# Mutational analysis of a nanobody designed against LGR4

The target was the G protein-coupled receptor LGR4 from Uabimicrobium amorphum, possibly a single domain of it.

Target sequence: MYAKSLHNLQRLELADTNIGDKDLRHLANLPKLRTLILENTDITNGGLQHLVKLNNMESLSLKKTKVDNDALVYLRQFPRLEELHLKGTKITLETMYKIQEFAPRCKIKY

Starting nanobody, numbered sequentially along the chain: EVQLVESGGGTVQPGGSLRLSCEVSGTNFDITYMGWDRQAPGKQRELVATIVRDGFTIYADSVKGRFAISRDKDKNTVYLEMNNLKPEDTAVYYCDVWWRNTRTGRYDFSWGQGTQVTVSS

Nothing was measured in the laboratory; every structure and every effect came from computational prediction.

1. The first variant changed CDR3 phenylalanine 109, which lay against target Phe102, to asparagine. It came out behind the starting design in the prediction. Asn109 only grazed target Lys98 and Phe102, and although binder Arg53 gained a salt bridge to target Asp70, two packing contacts elsewhere disappeared. Leaving Phe102 without an aromatic partner probably contributed.

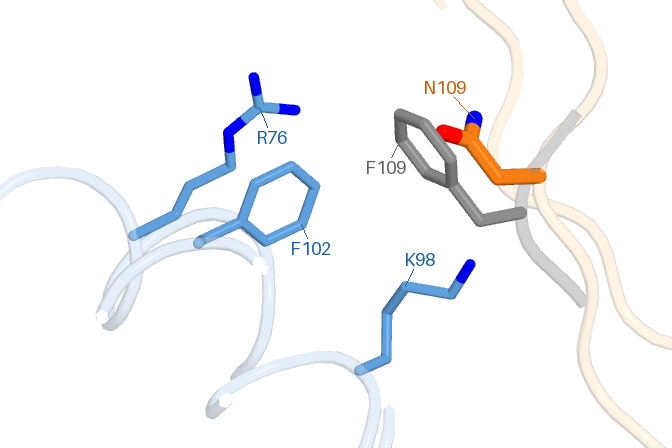
Phenylalanine 109 to asparagine near target Arg76, Lys98 and Phe102, with the old side chain gray, the new one orange and target residues blue. Here and below, any dashes link polar atoms that lie close in one sampled model; the discussion ignores those that don't recur across predictions.

2. CDR1 tyrosine 33, which packed against target Leu72 and Val73 and hydrogen-bonded to Arg76, was mutated to leucine. Predicted binding was greatly reduced, and the complex could not be modelled reliably. Leucine is hydrophobic but lacks the reach and hydroxyl that probably let tyrosine serve both kinds of partner.

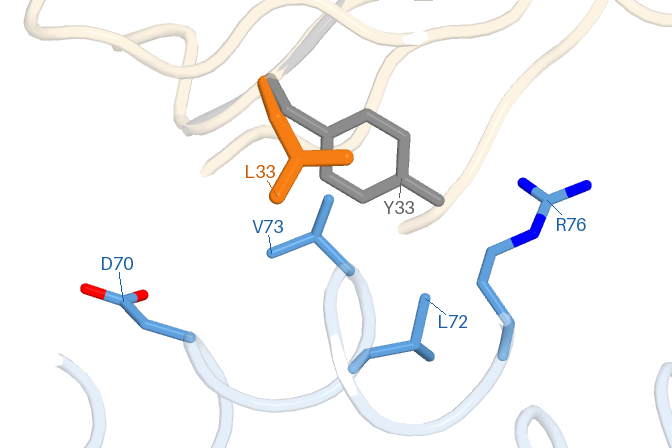
Tyrosine 33 to leucine, overlaid on the parent's pose, with target Asp70, Leu72, Val73 and Arg76.

3. In CDR2, aspartate 54 was changed to isoleucine; the aspartate had only brushed target Gln49. The mutation was predicted to be strongly deleterious, leaving no dependable binding mode. So faint a contact does not explain the loss, though the aspartate may have helped shape the loop.

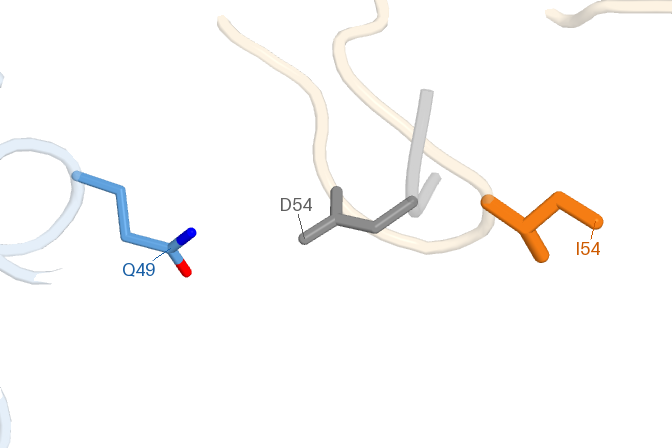
Aspartate 54 to isoleucine, superimposed on the parent's pose, with target Gln49.

4. CDR3 tyrosine 107 rested on target Asn69 and Asp70, hydrogen-bonding to the latter, and was replaced by leucine. The variant fell far behind in the prediction, and its placement was uncertain. This polar patch probably suited a flat ring bearing a hydrogen-bond donor, and leucine offers neither.

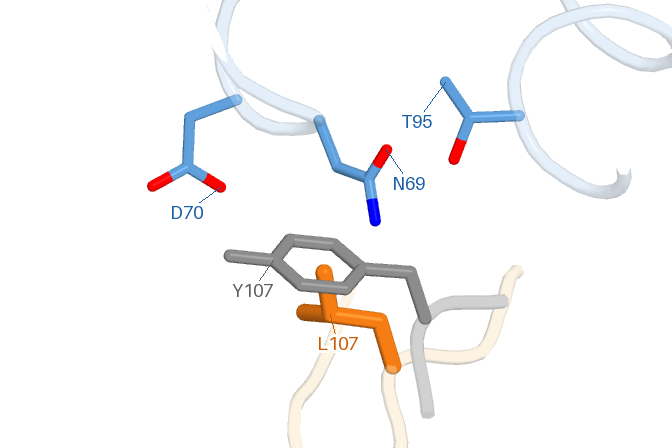
Tyrosine 107 to leucine, with target Asn69, Asp70 and Thr95.

5. CDR2 threonine 50, in marginal contact with target Val73 and Gln77, was mutated to leucine. Predicted binding was reduced. Leu50 did pack against Val73, so added contact was not enough; the larger side chain may have crowded the interface.

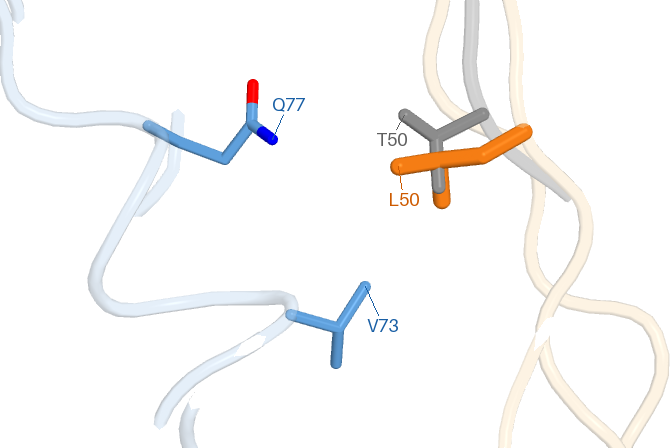
Threonine 50 to leucine, with target Val73 and Gln77.

6. Two mutations were combined: threonine 50 to serine, beside target Val73 and Gln77, and tyrosine 107 to arginine, at the contact with target Asn69 and Asp70. The pair was predicted to be highly deleterious and gave no trustworthy complex. Losing the tyrosine ring was a plausible cause, but this variant could not separate the two effects.

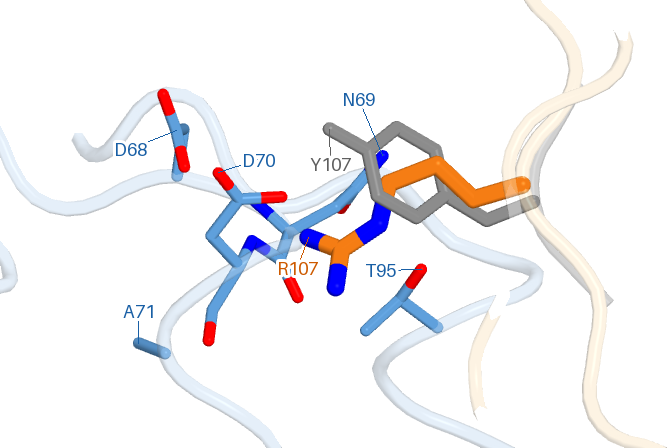
Tyrosine 107 to arginine, overlaid on the parent's pose, with target Asp68, Asn69, Asp70, Ala71 and Thr95.

7. CDR2 isoleucine 58, which packed on target Gln77, became valine, while CDR3 aspartate 96, at the fringe of target Arg76, became lysine. Predicted binding dropped sharply, with no well-defined pose. Valine may have fallen short of Gln77, or lysine may have been repelled by Arg76; neither was tested alone.

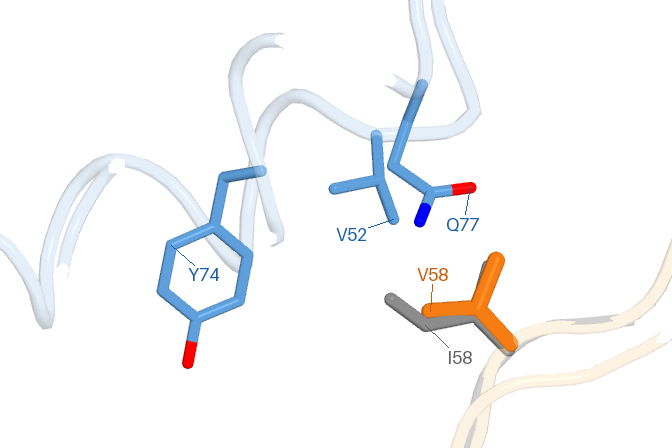
Isoleucine 58 to valine, placed on the parent's pose, with target Val52, Tyr74 and Gln77.

8. The binder's valine 52, a CDR2 residue packed against target Val73, was changed to tyrosine. This variant came out far behind in the prediction and could not be positioned with confidence. The ring was probably too bulky for the space against the target helix.

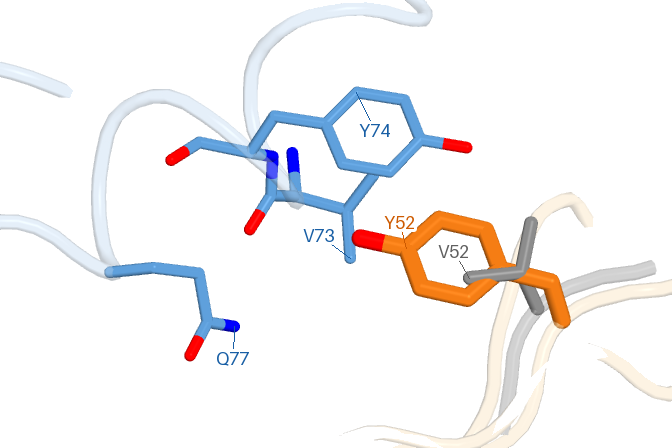
Binder valine 52 to tyrosine, overlaid on the parent's pose, with target Val73, Tyr74 and Gln77.

9. Threonine 50, lightly touching target Val73 and Gln77, was next mutated to serine alone. Predicted binding was improved, and the variant became the parent. Ser50 remained marginal, but binder Val52 gained packing on target Tyr74, Phe109 reached target Lys98, and Arg53 formed a salt bridge with target Asp70. Binder Tyr33 and Tyr107 lost packing on target Leu72 and Asp70, respectively. Removing a methyl group may have let neighboring residues settle, consistent with the cost of leucine here.

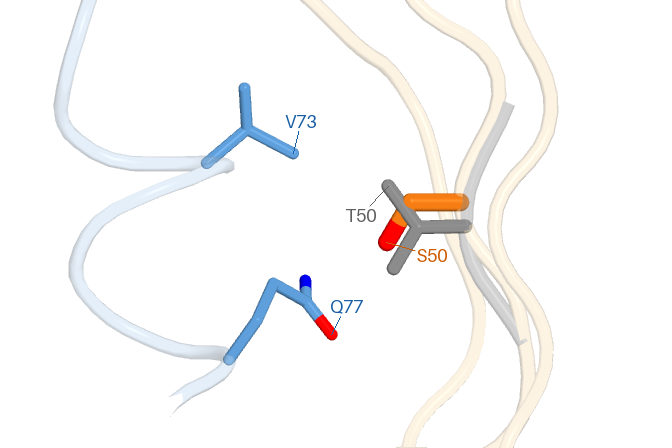
Threonine 50 to serine, with target Val73 and Gln77.

10. CDR2 phenylalanine 56 was changed to glycine and CDR3 tryptophan 98 to histidine. The phenylalanine had covered target Gln49 and Tyr74; the tryptophan had packed on target Leu72, Thr95 and Lys98 and hydrogen-bonded to the Asn69 backbone. Together the mutations were predicted to be severely deleterious, and no credible complex emerged. Both removed aromatic surface, so either could have been responsible.

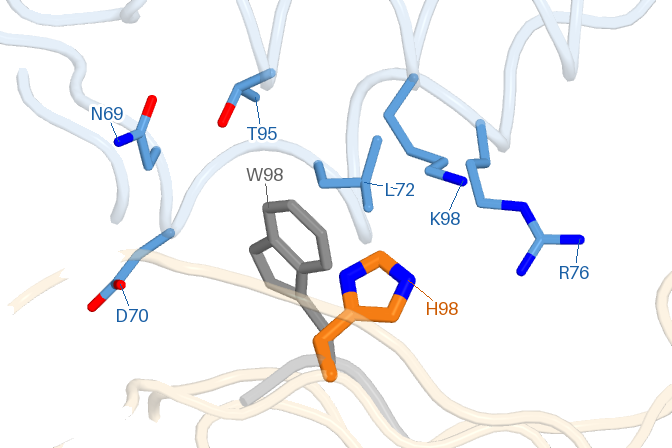
Tryptophan 98 to histidine, superimposed on the parent's pose, with target Asn69, Asp70, Leu72, Arg76, Thr95 and Lys98.

11. CDR1 threonine 32, which sat against target Asp70, was mutated to alanine. The variant came out ahead in the prediction and replaced the parent. Ala32 kept that contact, binder Tyr33 and Tyr107 recovered their packing on target Leu72 and Asp70, and Ile58 took over from binder Val52 on target Val73. The smaller side chain may have allowed a closer fit.

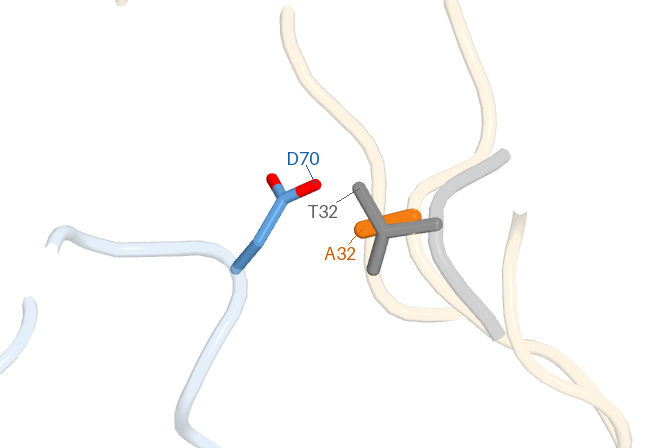
Threonine 32 to alanine, with target Asp70.

12. In CDR3, aspartate 96 was changed to tyrosine and phenylalanine 109 to aspartate. Asp96 had no stable target contact, whereas Phe109 packed on target Leu72, Lys98 and Phe102. The combination was predicted to be beneficial and was carried forward. Asp109 packed against Lys98 and formed a salt bridge with it, while Tyr96 and framework Trp111 both met Phe102. Unlike variant 1, this one kept Phe102 covered and added a charge pair there, which may explain the gain, although neither mutation could be credited separately.

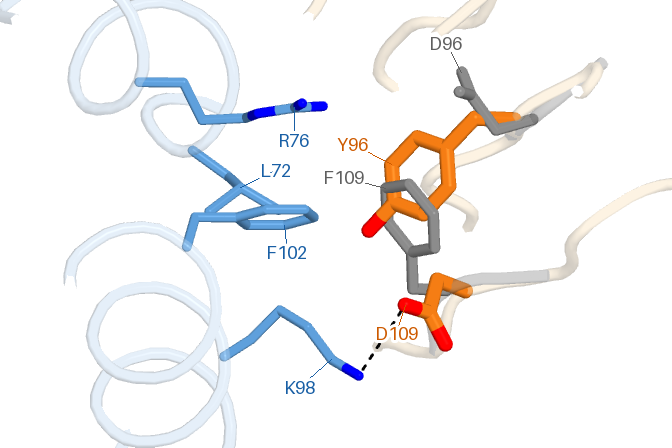
Aspartate 96 to tyrosine and phenylalanine 109 to aspartate, with target Leu72, Arg76, Lys98 and Phe102.

13. Tyrosine 107, still packed on target Asn69 and Asp70 and hydrogen-bonded to Asp70, was mutated to arginine on its own. Predicted binding was much reduced, and the pose became unreliable. Arginine could in principle pair with Asp70, but charge apparently did not substitute for the rigid ring. This also pointed to Arg107 as the likely liability in variant 6.

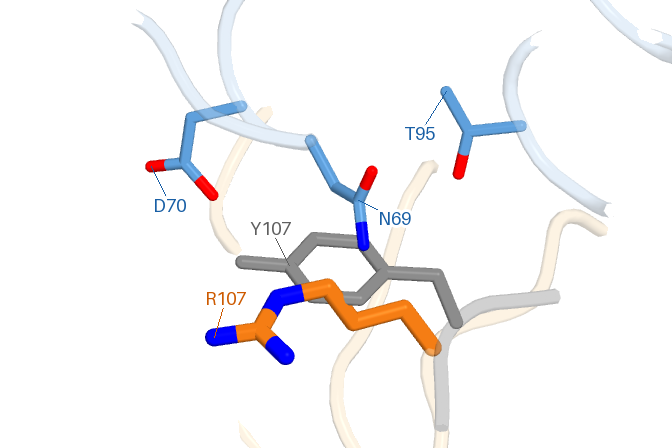
Tyrosine 107 to arginine, overlaid on the parent's pose, with target Asn69, Asp70 and Thr95.

14. Binder valine 52, now against target Tyr74, became phenylalanine, and tyrosine 96, against target Phe102, became tryptophan. The prediction placed this variant far behind the parent, without a convincing binding mode. Crowding at position 52 would agree with variant 8, but the larger ring at 96 could also have contributed.

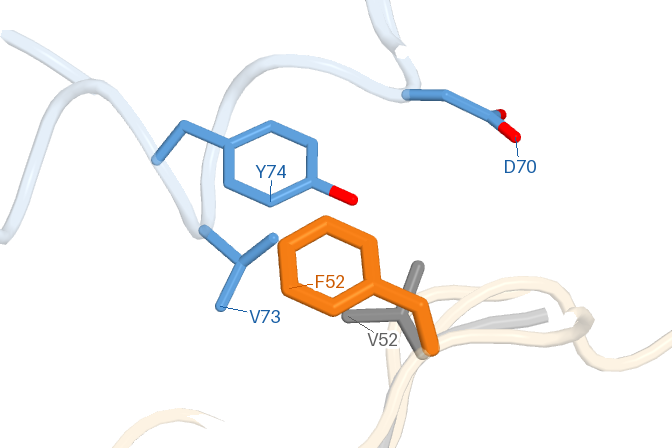
Binder valine 52 to phenylalanine, placed on the parent's pose, with target Asp70, Val73 and Tyr74.

15. Aspartate 54, by now hydrogen-bonded to target Gln49, was changed to serine, together with tyrosine 96, on target Phe102, to leucine. The pair was predicted to be deleterious. Ser54 made no lasting contact, Leu96 merely grazed target Arg76, and binder Val52 lost its packing on target Tyr74. The missing hydrogen bond, the missing ring contact or both could account for the decline.

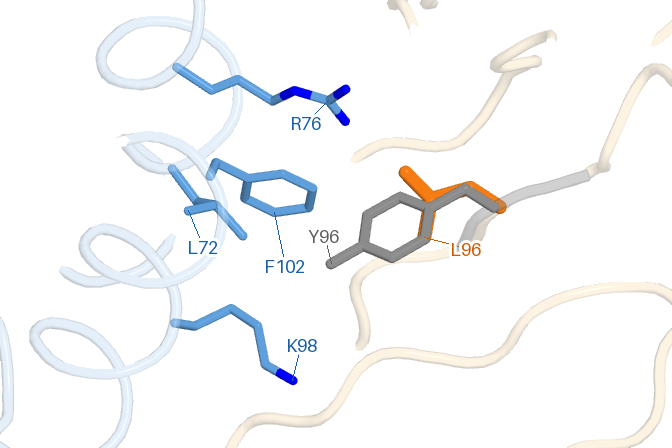
Tyrosine 96 to leucine, with target Leu72, Arg76, Lys98 and Phe102.

16. Tyrosine 33 to leucine was tested in the current parent, where the tyrosine packed on target Leu72 and Val73 and hydrogen-bonded to Arg76. Predicted binding again fell steeply. This time a complex was modelled, in which Leu33 retained only Val73. Binder Ala32, Asp54 and Ile58 each lost a contact, and Asp109 lay near the like-charged target Glu101. New contacts from binder Val52 to target Val73 and binder Asp108 to target Lys98 did not compensate, suggesting that Tyr33 anchored the surrounding interface.

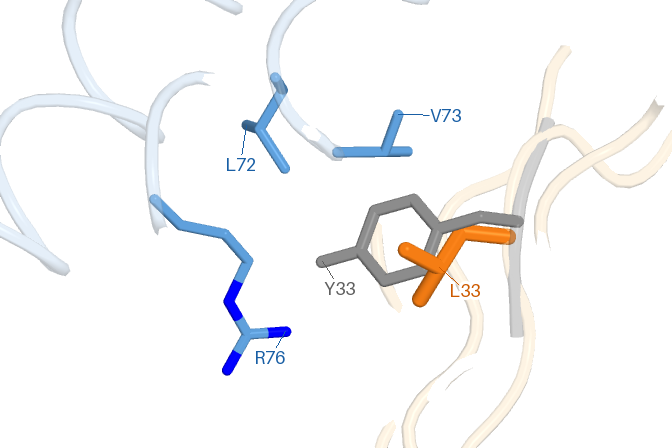
Tyrosine 33 to leucine, with target Leu72, Val73 and Arg76.

17. Tyrosine 96 was returned to aspartate and tryptophan 98 was changed to leucine. The former had touched target Phe102, and the latter target Leu72, Thr95, Lys98 and the Asn69 backbone. The variant came out far behind in the prediction, with no secure pose. Leucine cannot supply the indole's hydrogen bond or breadth, and Phe102 probably lost a partner as well, but the two effects were not separated.

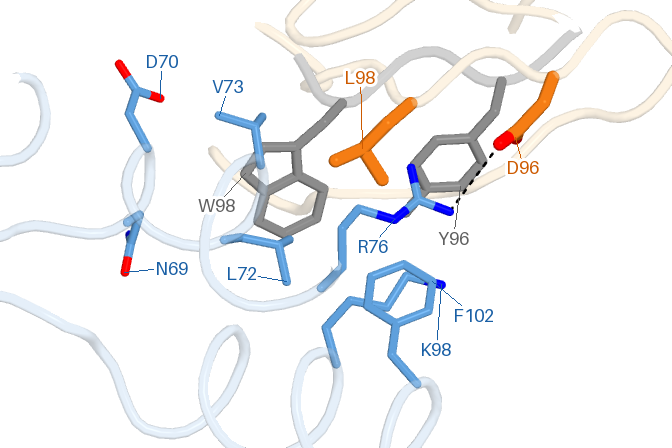
Tyrosine 96 to aspartate and tryptophan 98 to leucine, with target Asn69, Asp70, Leu72, Val73, Arg76, Lys98 and Phe102.

The best design was variant 12, which carried Ala32, Ser50, Tyr96 and Asp109. It came out far ahead of the starting nanobody in the prediction, and its interface was modelled with confidence.

Final sequence: EVQLVESGGGTVQPGGSLRLSCEVSGTNFDIAYMGWDRQAPGKQRELVASIVRDGFTIYADSVKGRFAISRDKDKNTVYLEMNNLKPEDTAVYYCYVWWRNTRTGRYDDSWGQGTQVTVSS

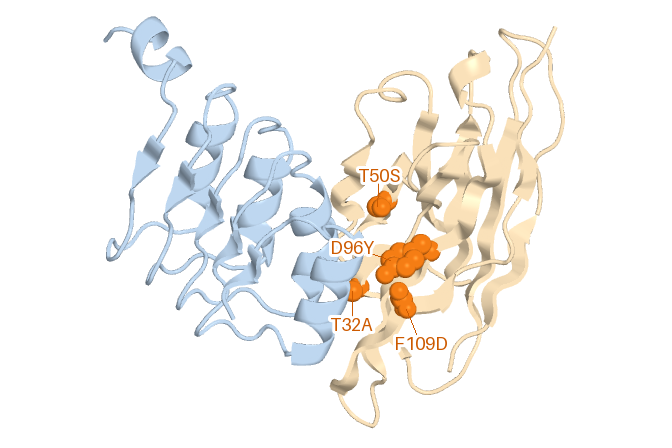
The final complex, with the target pale blue, the binder pale orange and the side chains that differ from the start as orange spheres.

On this largely helical target surface, the predictions favored aromatic side chains that both pack and hydrogen-bond: binder Tyr33 on target Leu72, Val73 and Arg76, and binder Tyr107 on target Asn69 and Asp70. Trp98 appeared to play a similar role, though it was only mutated in pairs. Small residues were preferred at binder positions 32 and 50, and valine over an aromatic ring at 52.

The favored design also covered target Phe102 with Tyr96 and Trp111, and target Tyr74 with Val52, Phe56 and Ile58. Complementary charges completed it, with binder Asp37, Arg53, Arg106 and Asp109 pairing with target Arg76, Asp70, Glu94 and Lys98, respectively, while binder Asp54 hydrogen-bonded to target Gln49. The predictions argued against replacing Tyr33 with leucine or Tyr107 with leucine or arginine, adding bulk at 50 or 52, placing isoleucine at 54, and leaving target Phe102 without an aromatic partner.